Reshaping a minibinder against D-tagatose 3-epimerase

A tyrosine sits directly after an arginine on a helix of bacterial D-tagatose 3-epimerase, in a patch that mixes nonpolar side chains with glutamates and lysines. This patch is the target site for a 93-residue minibinder. All structures and binding outcomes here come from computation, not from measurement.

Target sequence: MKFGIHLSTFTREWSEDVLEYVPVVKEYGYHGFELPLMSPEEIDLIKVKKMLNRYKLQCTCGTGMNPNRDISSENIEIRQNGIDHLKKCIDICSELESDCLGGVLYAPWGQLKMRSEAKDNIKMSLEALSDMGEYAGKRGVVLAIEILNRYESYFVNTVSEGKAFLKQINNKNIKLHFDTFHSNIEEKNMYGAIVEGGKDIYHIHFCENNRGVPGSGNINWNEVKRGICDIGYDRWITLENFVMAECEVGRDVNIWRYIEKDGNTAACEGIKFMKNLFGEV

Starting binder: MTELSVEAYFMRKAREAKKRLKKNPNDKEAQAMYAISEAYLWYALSDTPEEKEEVREDARQLVAQAKEHGFPGGGPLEFSEEAIEFLRSRGLL

Predicted complex (target, then binder):
């Protein structure tokens, strides 16, 4: 099992150089990080590779759709932008020898429709994901689609729905990305959801019910641990916190007050909690 | 872990300069700060003696040019005393 951190946990603006925080990731005892690919054209791959080698870290990648690049869009140009974006992110993952691209790969978060009015949007997205699973598989990359809560997406809200979508996509290189913040809203039972996901869970985000440090809130972490252990999950458990207010990143994920002093505090306390939960020191 | 701290320091300095350059691409002080900070970071990340020596020479030239424009080491560039000691100990000043 590997403990990671999403580098956006540290930043106030999406344009910040997230690599600035890689030394902190190593200092705090993480095994690696999740590289945000929201602007993949701005990533200095040579610098990333040198940082990984210097600090003896591994990485995964994460990205998402937005209104101008969206594989579910009725607009063919916007849909193609989404496809091109995924291909670029997959290529970066392959270049970094990362086997996982996670996140909101199917539609922009924050765009909401009734599902009965979005059947074509869903169909187009799942077909594109099947094609992208082929593209990713040839490059040794698995696409992990993130299950979101009802307030951020209409597409897929539970593990059960995610597994149904995997069946429709019918591609072995498409898997599920489980996130405790989102599932805490949607799932009746965290243990049961994790067990239902089983081998289809390929990436996991840890975040408390309020986006804060895991263990500081209402999530039953013993049930989460029990589920993870019972399915034999041995991949990444990645901290994804958003704890700072009065900044671009916080605004975009609806953080209106400071939940922690800063991202460094969340990262430091988060790794301590995760190691203690799984008995790893 | 002074070296890890110094590397993050130069990344931060480069980012601050890049923000200034986004607002005014002709900001000569920010141009110098960006170039010098990046050179020092790449020295720390270089894998071979040949790469390190090339970056060292480039950094020396950039510092000399900054001094000609009234940007002495530690002055307009605002490097910390710790960063200056790191650079001096490696022959980069």
């Amino acid at each position: 099992m590997k403990f990671g951190i999403h580098l956006s946990t540290f930043t106030r603006e999406w344009s910040e150089d997230v690599l600035e925080y890689v030394p902190v990731v190593k200092e705090y005892g993480y095994h690696g990080f999740e590289l945000p690919l929201m602007s993949p054209e701005e990533i200095d791959l040579i610098k990333v590779k040198k940082m990984l080698n210097r600090y003896k870290l591994q990485c995964t990648c994460g990205t998402g759709m937005n209104p101008n690049r969206d594989i579910s869009s009725e607009n063919i140009e916007i849909r193609q932008n989404g496809i091109d974006h995924l291909k670029k992110c997959i290529d970066i993952c392959s270049e970094l020898e990362s086997d996982c691209l996670g996140g909101v790969l199917y539609a922009p978060w924050g765009q909401l429709k009734m599902r009965s009015e979005a059947k074509d949007n869903i169909k187009m997205s799942l077909e594109a994901l099947s094609d992208m699973g082929e593209y990713a598989g040839k490059r040794g990359v698995v696409l992990a689609i993130e299950i979101l809560n009802r307030y951020e997406s209409y597409f897929v809200n539970t593990v059960s729905e995610g597994k149904a979508f995997l069946k429709q996509i019918n591609n072995k290189n498409i898997k599920l990305h489980f996130d405790t913040f989102h599932s805490n809203i949607e799932e009746k039972n965290m243990y049961g959801a994790i067990v239902e996901g089983g081998k289809d869970i390929y990436h996991i985000h840890f975040c408390e019910n309020n986006r804060g440090v895991p263990g500081s809130g209402n999530i039953n972490w013993n049930e989460v641990k029990r589920g993870i252990c019972d399915i034999g999950y041995d991949r990444w458990i990645t901290l994804e916190n958003f704890v700072m207010a009065e900044c671009e990143v916080g605004r975009d994920v609806n953080i209106w007050r400071y939940i922690e002093k800063d991202g460094n505090t969340a990262a430091c306390e988060g790794i301590k909690f995760m190691k203690n939960l799984f008995g790893e020191v | 872990m002074t070296e890890l701290s110094v590397e993050a320091y130069f990344m931060r300095k480069a980012r601050e300069a890049k923000k200034r350059l986004k607002k005014n691409p002709n900001d000569k002080e920010a141009q110098a700060m960006y170039a010098i900070s990046e050179a020092y970071l790449w020295y720390a990340l270089s894998d071979t003696p040949e790469e390190k020596e090339e970056v060292r020479e480039d950094a020396r030239q950039l510092v000399a040019q900054a001094k000609e424009h009234g940007f002495p080491g530690g002055g307009p560039l605002e490097f910390s005393e710790e960063a200056i000691e790191f650079l001096r100990s490696r022959g980069l000043l």

At the start, the binder's first helix meets target E20, M51, R54 and Y55, while its second lies along target I46, K47, K50, M51 and R54. Changes are always in the binder, and each variant is compared with the parent sequence, meaning the best design so far.

Problem 1. Binder L45, in the second helix, rests against target K50, M51 and R54. What does L45W do?

Solution. The change is predicted to be neutral, and the parent sequence stays. The tryptophan also reaches target K47 and hydrogen-bonds to Y55, but these extra contacts bring no evident advantage.

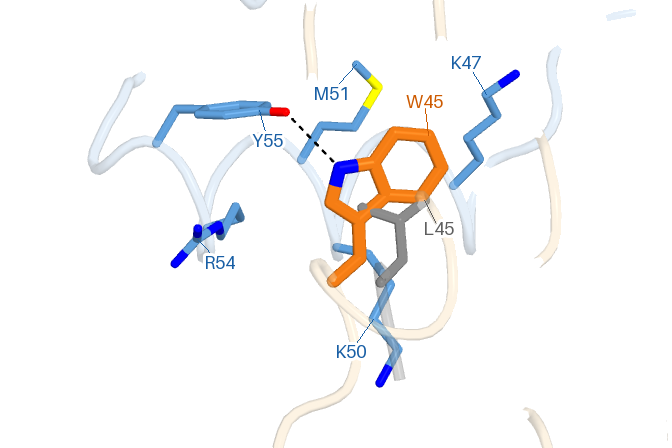
L45W near target K47, M51, R54 and Y55, with the old side chain gray, the new one orange and target residues blue. Throughout, dashed lines are the polar contacts of just the one model drawn; a bond that most other predictions lack is treated as absent in the text.

Problem 2. In the binder's first helix, L4 contacts target Y55, and A8 grazes target E20 and P23. How does L4F/A8Q/L45W fare?

Solution. It comes out ahead in the prediction and becomes the parent sequence. Binder F4 spreads across target P23, K26, E27 and Y55, binder Q8 hydrogen-bonds to the backbone of target E20, and the tryptophan again bonds to target Y55. Since L45W alone makes no difference, the first-helix changes probably contribute, individually or in combination.

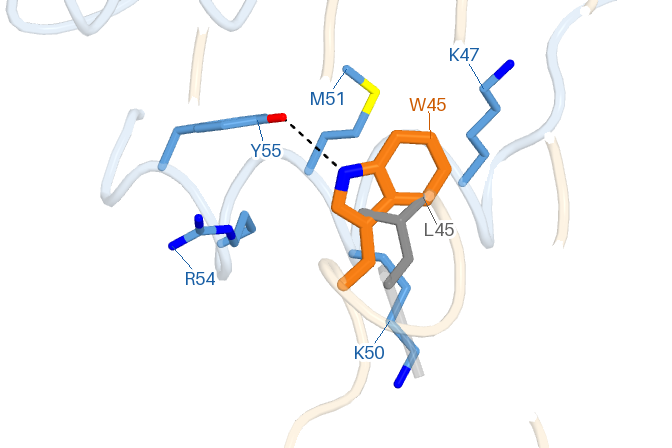
L45W among target K47, K50, M51, R54 and Y55.

Problem 3. Binder M11, in the first helix, lies against target E20, P23 and M51. What follows from M11Y?

Solution. Predicted affinity increases, and the change is kept. The tyrosine contacts target D17, L19, E20, K47 and M51 and hydrogen-bonds to D17. A broad ring with a polar tip seems to suit this partly nonpolar, partly charged surface.

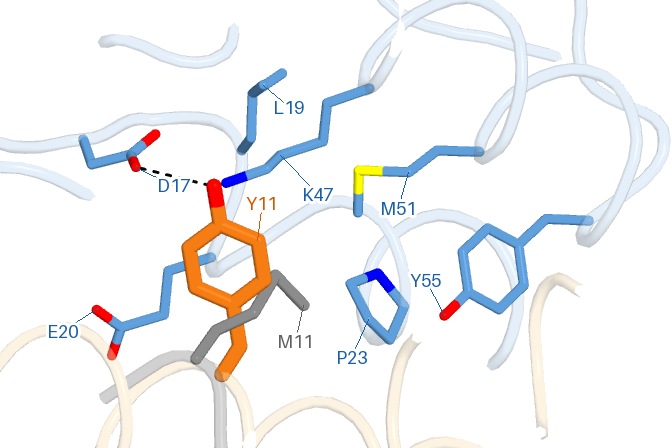
M11Y with target D17, L19, E20, K47 and M51.

Problem 4. Binder E7 forms a salt bridge with target R54 and a hydrogen bond with Y55. The backbone of binder A44 bonds to that arginine, and binder W45 touches both residues. How does E7D/A44V/W45L compare?

Solution. It is predicted to bind worse and is dropped. The aspartate keeps the polar links and the valine leans on target R54, but leucine cannot hydrogen-bond to target Y55. Binder F4 also loses target P23 and E27. No single change can be blamed.

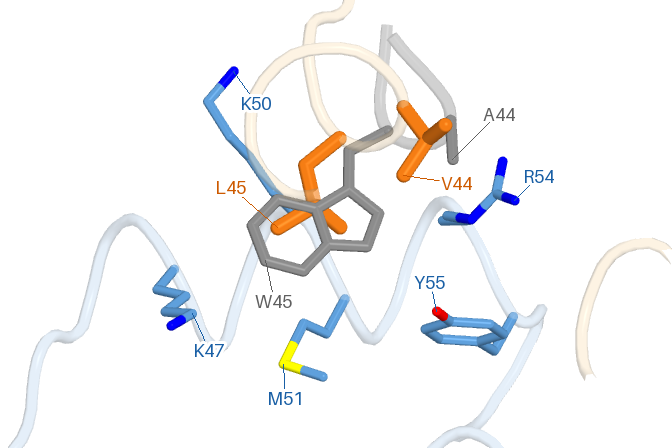
W45L and A44V near target M51, R54 and Y55.

Problem 5. Binder E3, early in the first helix, makes a salt bridge with target R54. What is the effect of E3D?

Solution. Predicted affinity is about the same, so E3 stays. The shorter acid scarcely reaches target R54, suggesting that a close salt bridge is dispensable here.

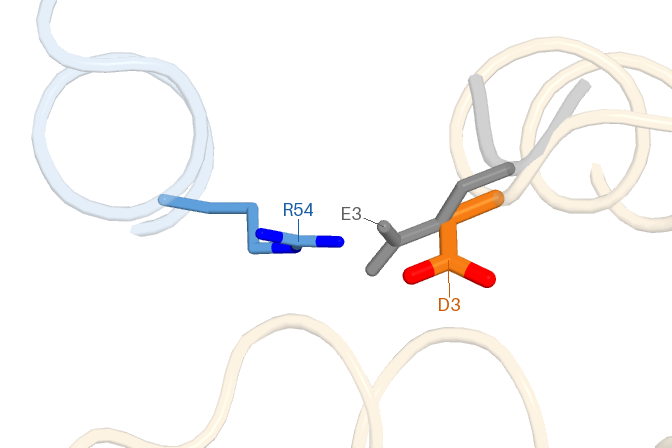
E3D beside target R54.

Problem 6. Binder R15, farther along that helix, pairs its charge with target E20. What does R15N do?

Solution. The result is a predicted gain, and N15 joins the parent sequence. A hydrogen bond to target E20 replaces the salt bridge, while binder W42 gains contact with target K47 and binder W45 settles against target Y55. A compact amide may cost less to hold in place than a long, flexible arginine.

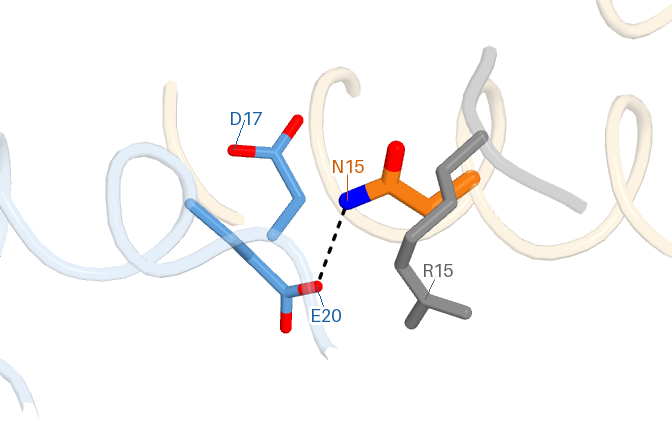
R15N with target D17 and E20.

Problem 7. Binder Q8 now covers target E20, P23 and V24. Binder R12 forms a salt bridge with that glutamate, and binder N15 hydrogen-bonds to it. Where does Q8R/R12A/N15L land?

Solution. It comes out far behind in the prediction. Binder R8 and A12 only skim the target, and the leucine sits against target D17 and E20 with no side-chain hydrogen bond to offer. Stripping that glutamate of polar partners is a plausible cause, though the changes are not separated.

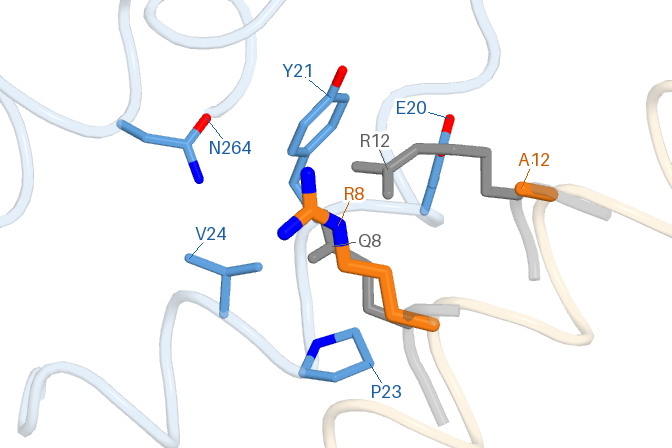
Q8R and R12A near target E20, Y21, P23 and V24.

Problem 8. Binder T2, in the opening loop, nestles against target E27 and hydrogen-bonds to it. How does T2S fare?

Solution. It draws level in the prediction and is not adopted. Serine keeps the hydrogen bond but loses the packing, so threonine's methyl group appears to matter little.

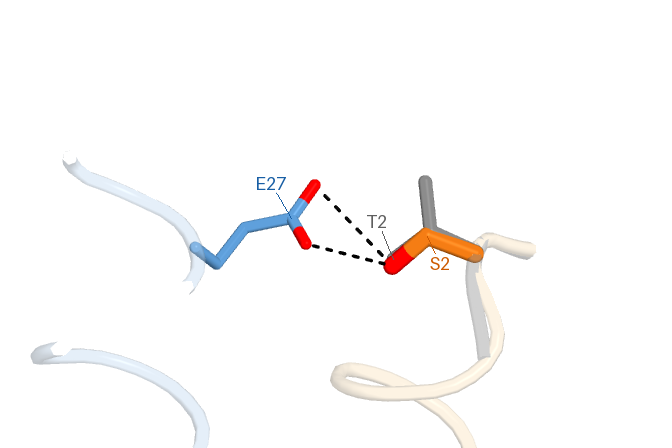
T2S beside target E27.

Problem 9. The amide of binder N15 bonds to target E20. What happens with N15D?

Solution. Predicted affinity decreases. The hydrogen bond disappears, and the new negative charge lies close to target D17, where repulsion is likely.

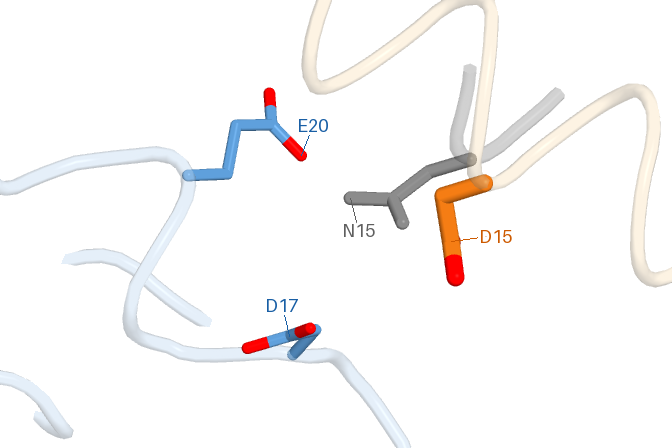
N15D with target D17 and E20.

Problem 10. Binder P76 sits in a loop with no lasting target contact. What does P76E do?

Solution. It is predicted to be neutral, and proline stays. The glutamate finds no stable partner on the target either, which probably explains the result.

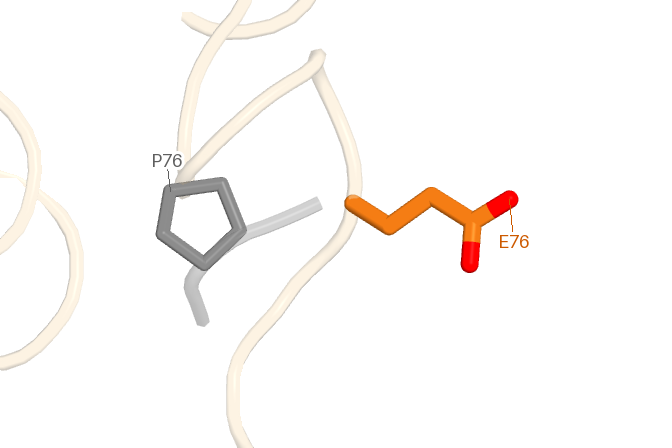
P76E, with the old binder laid onto the new pose and no target residue near enough to draw.

Problem 11. Binder E3 still has its salt bridge to target R54. How does E3A compare?

Solution. This change is predicted to be deleterious. Alanine hardly contacts target R54, but the same is true of the tolerated aspartate, so contacts alone do not explain the difference. A negative charge near the arginine may help even without close pairing.

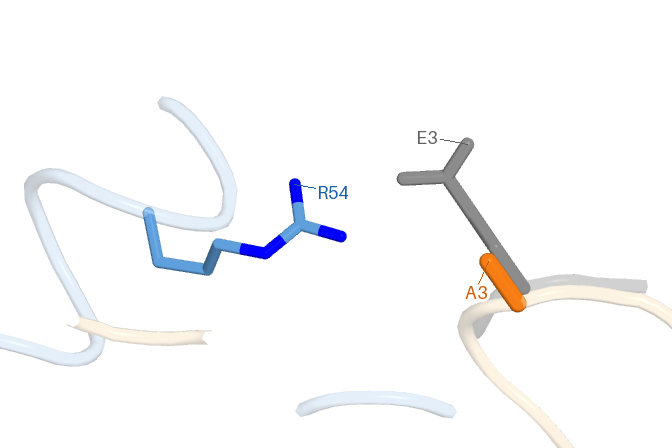
E3A beside target R54.

Problem 12. Binder S5 brushes target E27, binder Q8 covers target E20, P23 and V24, and binder W45 meets target K47, M51, R54 and Y55. What follows from S5Q/Q8A/W45L?

Solution. There is a large predicted loss. Binder Q5 stays peripheral, the alanine retains only target P23, and the leucine loses target K47 and Y55. Binder Y11 also gives up its hydrogen bond to target D17. Smaller side chains on both helices probably loosen the fit, despite some new contacts elsewhere.

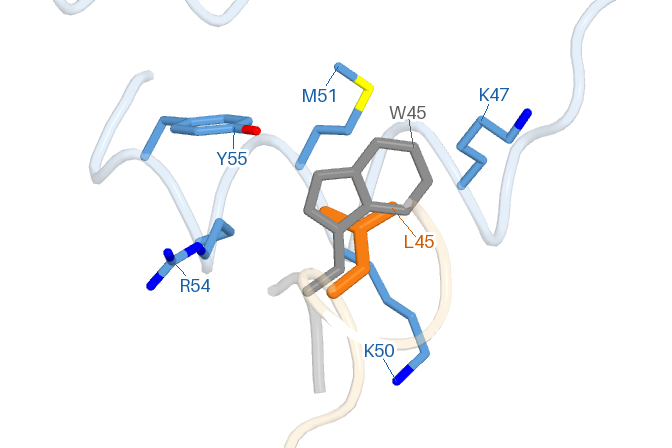
W45L near target K47, K50, M51, R54 and Y55.

Problem 13. Binder E7 engages target P23, R54 and Y55, while binder N15 and W45 bond to target E20 and Y55 respectively. How does E7D/N15R/W45L fare?

Solution. It is predicted to bind far worse. The arginine regains its salt bridge to target E20, but the aspartate keeps only its polar links and the leucine loses target Y55. Undoing the favorable R15N change likely accounts for part of the decline.

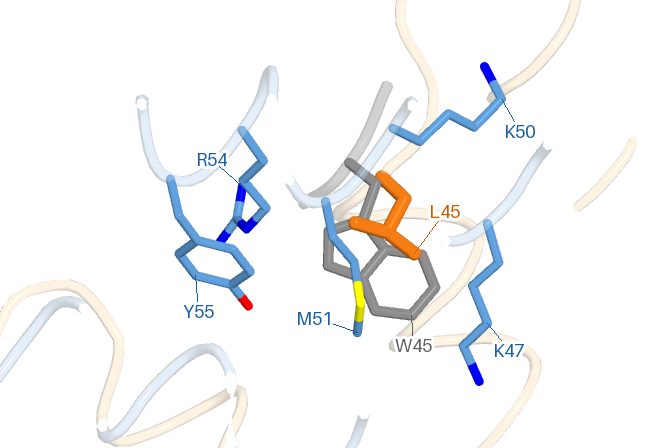
W45L with target K47, M51, R54 and Y55.

Problem 14. Binder W45 spans target K47, M51, R54 and Y55. What is the effect of W45H alone?

Solution. Predicted affinity decreases sharply. The binder cannot be placed reliably, so no new contacts can be read. Histidine is smaller than tryptophan and more polar than either tryptophan or leucine, suggesting that this position needs nonpolar bulk.

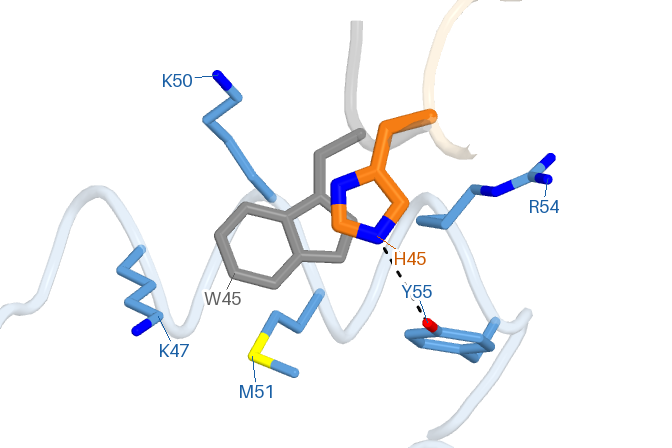
W45H with target K47, M51, R54 and Y55.

Problem 15. Binder Q8 and N15 both touch target E20, and binder W45 bonds to target Y55. Where does Q8S/N15R/W45L land?

Solution. The combination is predicted to be strongly deleterious. Its modelled position is too uncertain for contacts to explain why. It reverses R15N while shrinking two interface side chains, and those costs may add up.

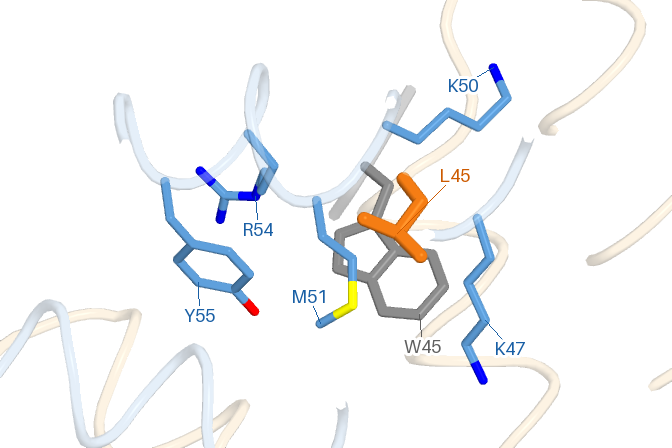
W45L among target K47, K50, M51, R54 and Y55.

Problem 16. Binder N15 hydrogen-bonds to target E20. What does N15Y do?

Solution. The variant comes out behind in the prediction. The ring rests on target D17 without the bond to E20, and binder W45 no longer lies snugly against target Y55. Tyrosine may be too bulky to reproduce the amide's geometry.

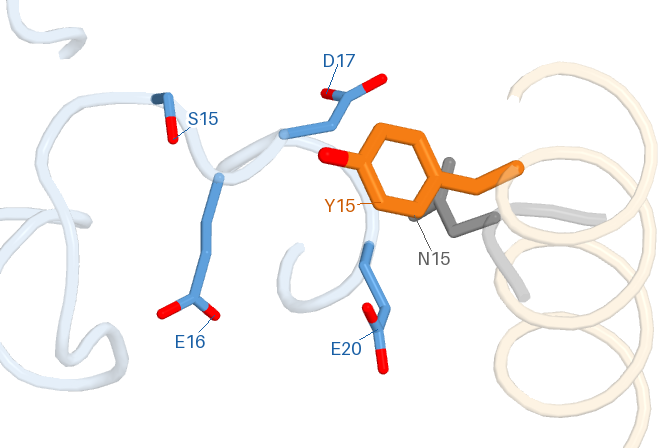
N15Y near target S15, E16, D17 and E20.

The best design overall is the variant from Problem 6, which carries L4F/A8Q/M11Y/R15N/L45W and is predicted to bind far better than the start, with a confidently modelled interface.

Final binder: MTEFSVEQYFYRKANEAKKRLKKNPNDKEAQAMYAISEAYLWYAWSDTPEEKEEVREDARQLVAQAKEHGFPGGGPLEFSEEAIEFLRSRGLL

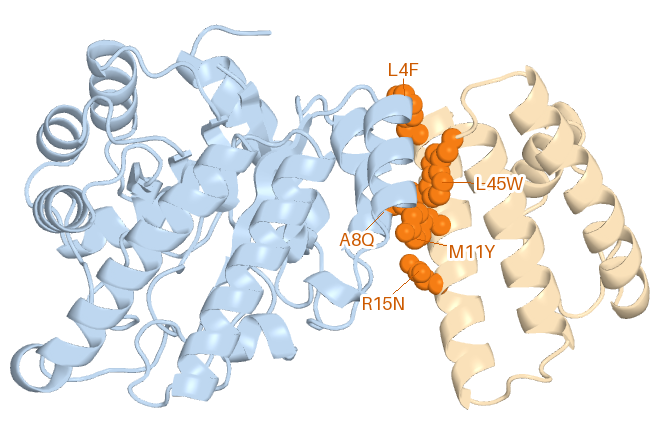
The final complex, with the target pale blue, the binder pale orange and side chains that differ from the start as orange spheres.

Near target D17 and E20, the predictions favor neutral hydrogen-bonding side chains: binder Y11 and N15, each supported by a single change. Across target P23 and its neighbors they favor binder F4 and Q8, although that evidence comes from combined changes. Binder position 45 appears to need nonpolar bulk against target M51 and R54. Tryptophan there adds a bond to target Y55, but its advantage over leucine is never shown in isolation.

The favored design also keeps an acid at binder position 3 near target R54. Binder E7, R12, W42 and D47 supply further modelled contacts, with target R54, E20, I46 and K50 respectively, but none is tested alone. The predictions argue against alanine at binder position 3, histidine at 45, aspartate, tyrosine or arginine at 15, and combinations that strip target E20 of its polar partners or trade binder W45 away.